# Reshaping a nanobody against a TfoX N-terminal domain

The starting design is a nanobody that sets its three CDR loops and part of its framework against a TfoX N-terminal domain-containing protein from Actinomycetota. All structures and binding outcomes here are computed, and none has been checked by experiment.

Target: MDDPKAHYDEIADELVAENPEVQLGQMMGMPCIKAGGKMIAGIWEEEMVFKLPDEAVREQALALAGAHLFAPGKRGRAFKEWVQVPAAHMSEWPRFADEAVRLRSI

Starting nanobody: QVQLVEYGGGSVQAGGYLRLSCVASGSIDDIAAYGWYRQAPGKERELVASISSSGRTYYADSVKGRFTISRDNAKNTVYLQMNSLKPEDTAVYYCAAVDDFDFFSKYWGQGTQVTVSS

Co-folded model of the target and the binder:
């Protein structure tokens, strides 16, 4: 079984190497990926979260079994453009990371 | 909606200790995590330690084993115990919080100066 955090780290490192505007960061200890100073992806409870402003791309992510809008707080409020993708679908993580970088300007 | 006020900064000799406090008020039931950041002159602000509403903690490598973050829910206060202080710890320390409404934005305190002399 692949380690979700290790897979995230590989994706994050590749994005930084390929994109000058991409940098790694943290939100209160949550590892994250930023483009132009704005968060576009991260890892939450061993699952990746992606900012996907484009509805068609977001629906593709949400179609994966167990994927859902990101809702990290106690009240369960979901962020409309952010999708949390389970580790069971970690083979899809690189694709959505690339989409999040591409879509950062929308 | 959330106000954070830091206390406890000051000057201390290397090897000494300080305890910082951050008192939170306002819509604090919605806060998902608190953190302590620091910013030295000419450097970027960096996360030092954080604590989630469930009690999970995180520490920067530079402070592990020396600093401890904790909370007192009855007082709505978050603490940073700083032991074995080094001149490199000199910075303005900021309390920060994130909430359920915009997890990727932070509320900030005004900051408190910590100065560690040789």
């Amino acid at each position: 079984m692949d380690d979700p955090k290790a897979h995230y780290d590989e994706i994050a490192d590749e994005l930084v190497a390929e994109n000058p505007e991409v940098q790694l960061g943290q939100m209160m200890g949550m590892p994250c990926i930023k483009a132009g100073g704005k968060m576009i992806a991260g890892i939450w409870e061993e699952e990746m979260v992606f900012k996907l402003p484009d509805e068609a791309v977001r629906e593709q992510a949400l179609a994966l079994a167990g994927a859902h809008l990101f809702a990290p707080g106690k009240r369960g409020r979901a962020f409309k453009e952010w999708v949390q993708v389970p580790a069971a679908h970690m083979s899809e993580w690189p694709r959505f990371a690339d989409e999040a970088v591409r879509l950062r300007s929308i | 909606q959330v106000q954070l006020v830091e206390y406890g900064g000051g000057s201390v000799q290397a090897g000494g200790y300080l305890r910082l406090s951050c008192v939170a008020s306002g819509s604090i039931d919605d806060i998902a995590a608190y953190g302590w950041y620091r910013q030295a002159p000419g450097k970027e602000r960096e996360l030092v330690a954080s604590i989630s509403s469930s009690g999970r903690t995180y520490y920067a490598d530079s402070v592990k084993g020396r600093f401890t973050i904790s909370r007192d829910n009855a007082k709505n206060t978050v603490y940073l115990q700083m032991n074995s202080l080094k001149p490199e710890d000199t910075a303005v320390y900021y309390c920060a919080a994130v909430d359920d409404f915009d997890f990727f934005s932070k509320y900030w305190g005004q900051g408190t100066q910590v100065t560690v002399s040789s």

Numbering runs sequentially along each chain rather than following an antibody scheme. Target M28 is surrounded by binder A33, Y37, L47, S50, V98 and K106. In CDR3, F103 and F104 cover a hydrophobic patch that includes target M30, M39, W44, F70 and W82, while D30 in CDR1 forms a salt bridge with target R75.

Each step mutates the parent, the best design so far, and is compared with it.

## CDR3 and the target's methionines

The first step, V to L at position 98, leaves computed binding about the same. The longer CDR3 side chain adds target M27 to its contact with M28, but binder F103 loses target M27 and W44, perhaps cancelling the gain. The parent stays.

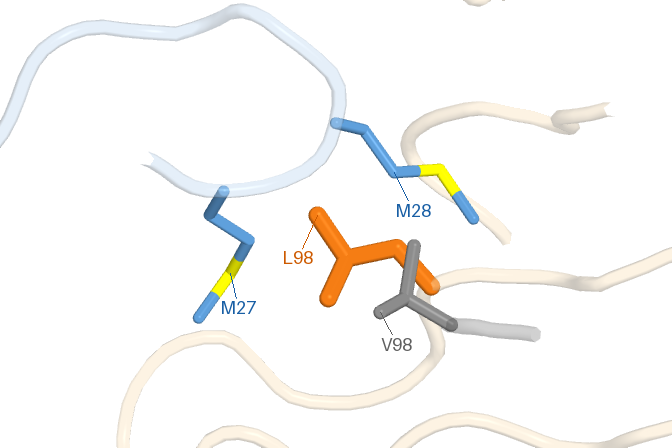
V to L at position 98 beside target M27 and M28, with the old side chain gray, the new one orange and target residues blue. Dashes in these pictures mark polar contacts in a single prediction; the text counts only contacts that most of the models share.

Combining R to Y at position 56, V to L at position 98 and F to Y at position 103 gives a better predicted binder, and all three carry forward. In CDR2, Y56 rests on target E45, where arginine had no lasting contact, and L98 again reaches target M27.

The pose also shifts. Y103 leaves the hydrophobic patch and only grazes target K38, binder F101 moves from target R77 into that patch, and binder D29 gains backbone hydrogen bonds with target K74 and R75. No single mutation can be credited, though L98 alone was not enough.

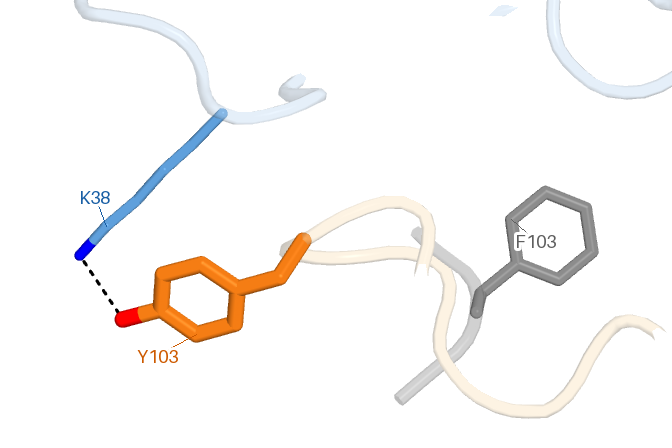
F to Y at position 103 near target K38, with the old binder laid onto the new pose.

## Around target M28

With S to F at position 50, computed binding drops steeply. The CDR2 serine lies against target M28 and hydrogen-bonds to its backbone, whereas the variant has no reliable pose. A phenyl ring cannot make that bond and probably lacks room.

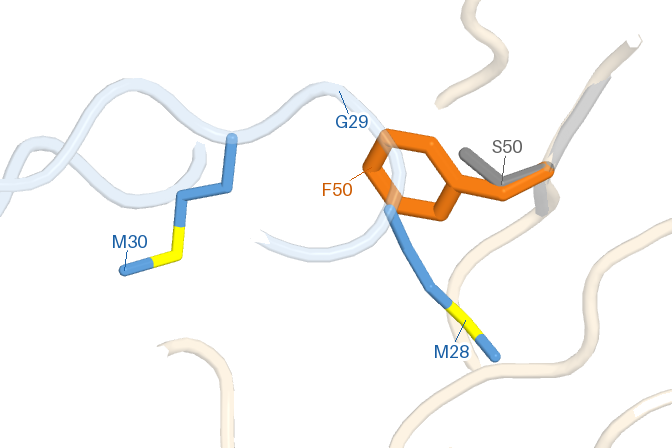
S to F at position 50 near target M28, G29 and M30, with the variant laid onto the parent's pose.

A to Y at position 33 is disfavored by the calculation. The CDR1 alanine only brushes target M28 and W44, while tyrosine presses on both and on M30. The added contact does not explain the loss, though the large, rigid ring may fit awkwardly.

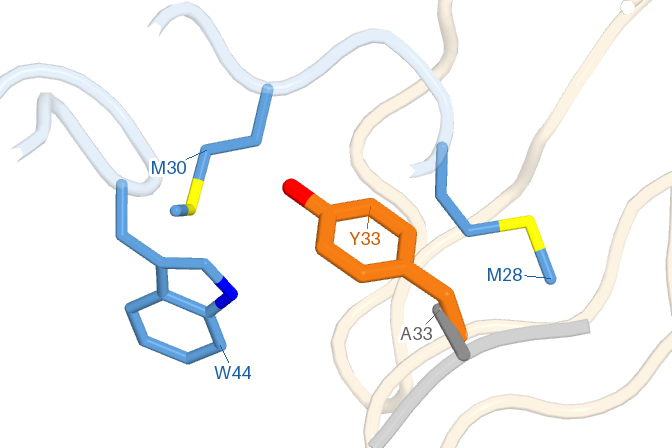
A to Y at position 33 with target M28, M30 and W44.

## The loops around the hydrophobic patch

Changing D to W at position 29, G to I at position 35 and S to K at position 54 makes a far poorer predicted binder. In the parent, D29 lies along target K74 and R75, G35 sits close to target M28, and S54 hydrogen-bonds to target E45. The variant cannot be placed with confidence, and any of these larger side chains could be responsible.

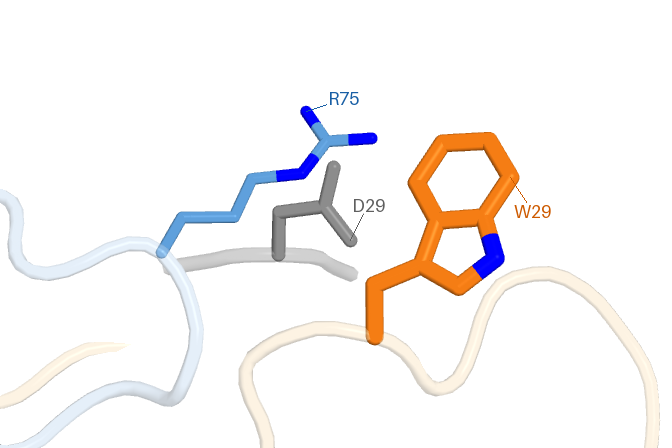
D to W at position 29 near target R75.

Computed binding goes down with F to Y at position 101. This CDR3 phenylalanine nestles among target M30, M39, W44, F70 and F79, but tyrosine lies against R77 instead. Binder D100 gains contacts, while D102 loses its hydrogen bond to target W82. The likely lesson is that a hydroxyl is costly to bury in this greasy patch.

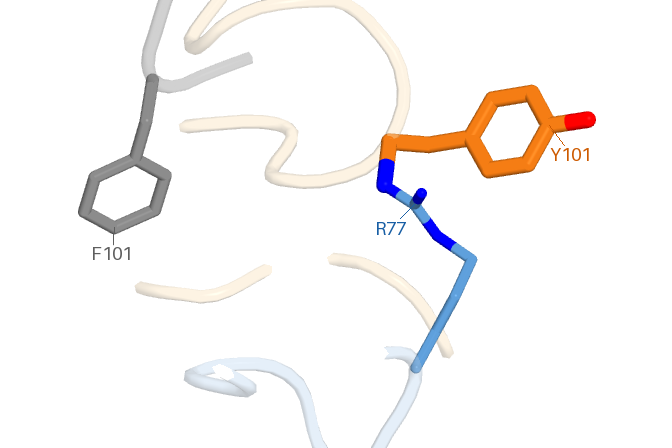
F to Y at position 101 near target R77, with the old binder laid onto the new pose.

The calculation strongly disfavors S to Y at position 50, A to L at position 96 and D to W at position 102 together. No dependable pose emerges. A96 in CDR3 lies near target M28, and tryptophan cannot reproduce the salt bridge from D102 to target K51. Given the phenylalanine result, the ring at position 50 may be enough to explain the loss.

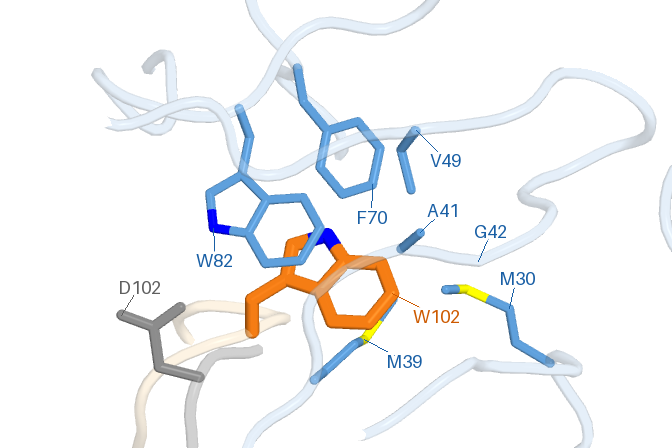
D to W at position 102 near target M30, M39, V49, F70 and W82, with the variant laid onto the parent's pose.

## CDR1 and its neighbors

A to L at position 33 raises computed binding and joins the parent. Leucine turns alanine's glancing contacts with target M28 and W44 into real packing, and framework Y37 regains its contact with target M28. Since tyrosine fared worse here, the space seems to suit a medium-sized aliphatic group.

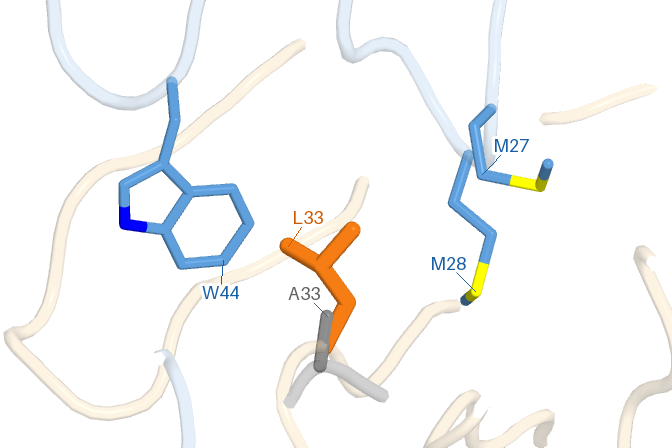
A to L at position 33 with target M27, M28 and W44.

Next, I to R at position 31, L to W at position 33 and Y to W at position 34 yield a much poorer predicted binder, with no trustworthy pose. In the parent, I31 skims target P72 to K74, Y34 skims target M28, and L33 fits against target M28 and W44. Tryptophan may overfill position 33, but the other CDR1 mutations could also contribute.

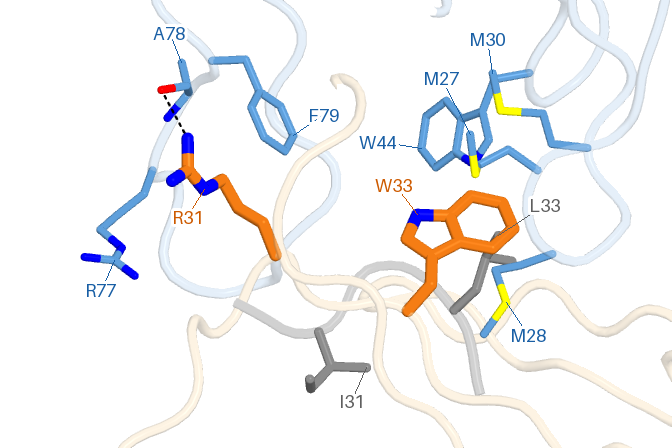
L to W at position 33 and I to R at position 31, near target M28, M30, W44, R77 and F79.

D to Y at position 100 lowers computed binding. The CDR3 aspartate hardly meets target F79, whereas tyrosine lies on both F79 and P72. However, binder F101 loses target M27 and M30, and binder D30 stops packing on target R77. The ring may gain its contacts at the expense of more valuable ones.

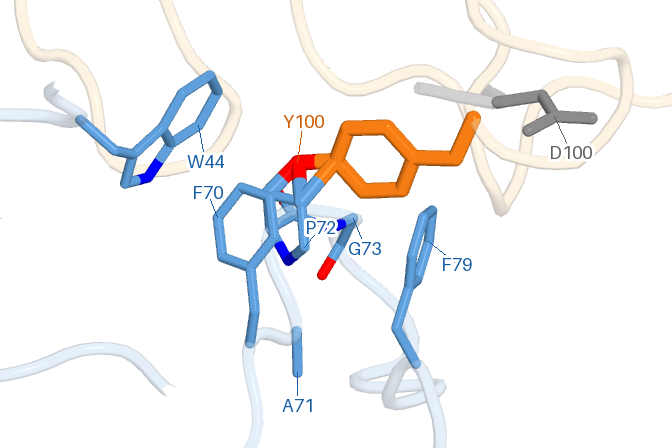
D to Y at position 100 among target W44, F70, P72 and F79.

Computed binding holds roughly level with D to S at position 30, Y to L at position 34 and S to A at position 53, so the parent is kept. S30 gives up salt bridges to target R75 and R77, and position 34 still only grazes target M28. In CDR2, A53 trades a hydrogen bond to the backbone of target P72 for contact with K74. These polar bonds may be dispensable, or the mutations may offset one another.

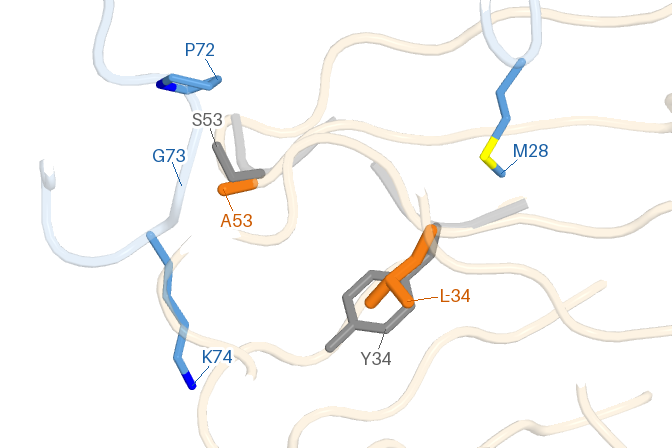
S to A at position 53 and Y to L at position 34, with target M28, P72, G73 and K74.

## CDR2 against target W44 to E46

The calculation favors S to T at position 52, which enters the parent. Threonine keeps serine's contact with target W44 and its hydrogen bond to E45, and now packs against E45 too. The extra methyl plausibly fills a small gap without sacrificing the hydroxyl.

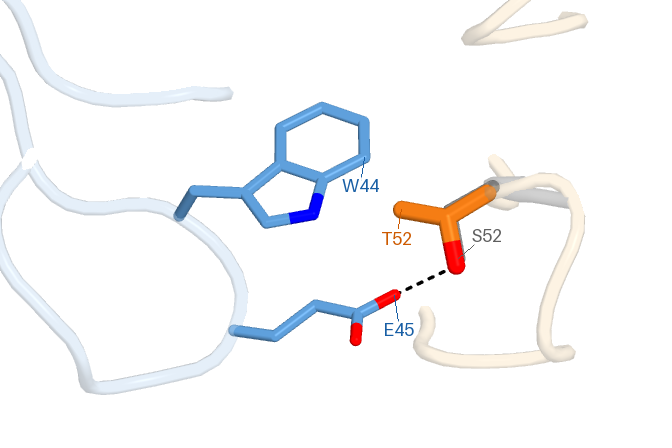
S to T at position 52 beside target W44 and E45.

Pairing Y to V at position 56 with Y to F at position 58 produces a poorer predicted binder. V56 keeps target E45 but loses E46, and F58 keeps target G29 but loses M30. Both mutations shorten the reach of CDR2, and either may account for the decline.

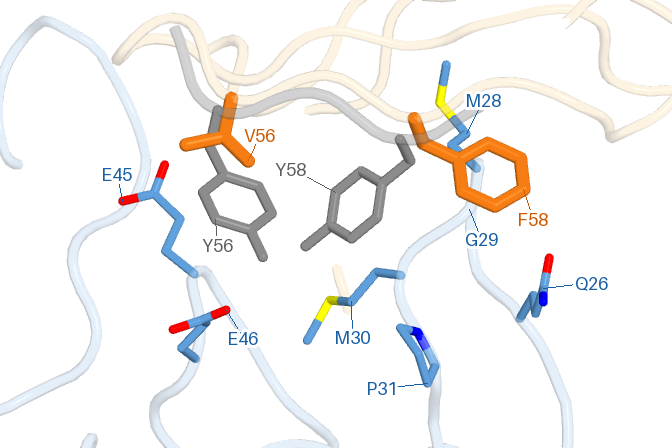
Y to F at position 58 and Y to V at position 56, near target G29, M30, E45 and E46.

Computed binding falls sharply with D to G at position 30, T to L at position 52 and A to V at position 97. The model finds no convincing pose. Glycine cannot pair with target R75 and R77, leucine cannot hydrogen-bond to target E45, and valine adds bulk to CDR3 near target M28. Their effects cannot be separated.

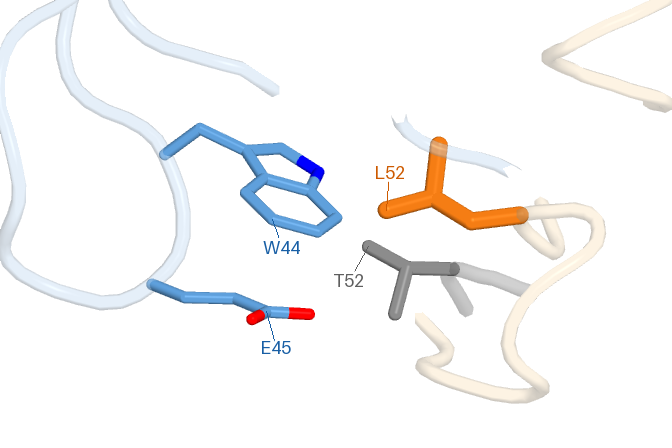
T to L at position 52 near target W44 and E45.

## Along the target loop from P72 to R77

D to S at position 30 with S to R at position 53 is disfavored by the calculation. The salt bridges to target R75 and R77 disappear, and R53 lies on target G73 and K74 without serine's hydrogen bond to P72. Because S30 was tolerated in an earlier combination, a positive charge beside this basic loop is a reasonable suspect.

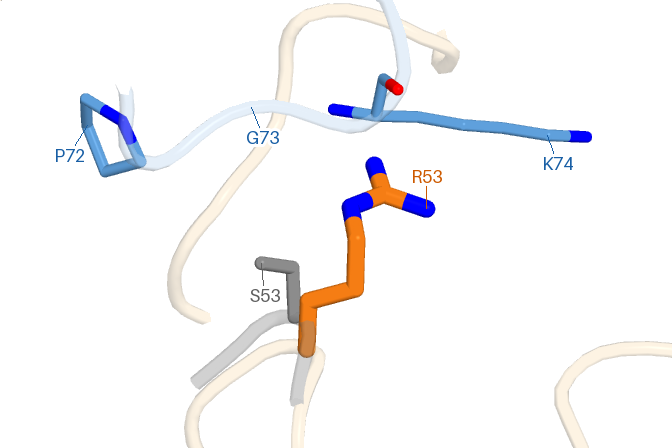
S to R at position 53 beside target P72, G73 and K74.

A to M at position 32 with S to Y at position 53 gives a better predicted binder, and both are kept. In CDR1, alanine touched only target P72, while methionine also reaches W44 and F70. Y53 gives up the hydrogen bond to target P72 and covers G73 and K74 as arginine did, but without the charge. Binder F101 exchanges target W44 and P72 for V49 and W82. Fuller hydrophobic packing probably helps, though neither mutation is tested alone.

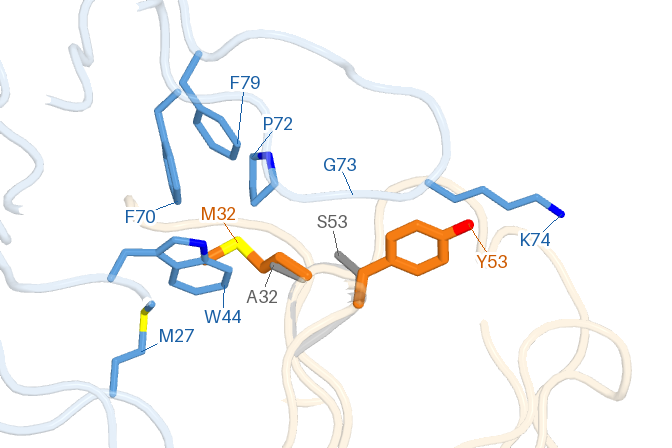
A to M at position 32 and S to Y at position 53, among target W44, F70, P72, G73 and K74.

## What this target wants

That design is the best overall, and a far better predicted binder than the start, with a confidently modelled interface. It carries M32, L33, T52, Y53, Y56, L98 and Y103.

Final nanobody: QVQLVEYGGGSVQAGGYLRLSCVASGSIDDIMLYGWYRQAPGKERELVASITYSGYTYYADSVKGRFTISRDNAKNTVYLQMNSLKPEDTAVYYCAALDDFDYFSKYWGQGTQVTVSS

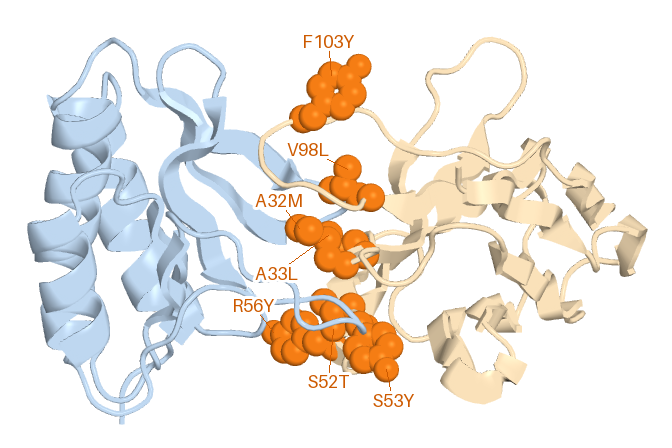
The final complex, with the target pale blue, the binder pale orange and side chains that differ from the start as orange spheres.

The predictions favor a snug enclosure for target M28, with a small hydrogen-bonding serine at binder position 50 and leucine at 33, alongside L98. The patch formed by target M30, M39, V49, F70 and W82 prefers phenylalanine at binder position 101, and M32 packs nearby on target W44 and F70.

Toward target E45 and E46, the favored design offers the hydroxyls of T52 and S54 and the ring of Y56, with Y58 over target G29 and M30. Along the target's basic loop it uses an uncharged Y53, the backbone of D29 and an acidic D30, although those salt bridges may not be essential.

The calculations argue against aromatic rings at binder positions 33 and 50, tyrosine at 100 or 101, and possibly positive charge at 53. Added contact tends to pay when it preserves the fit already there.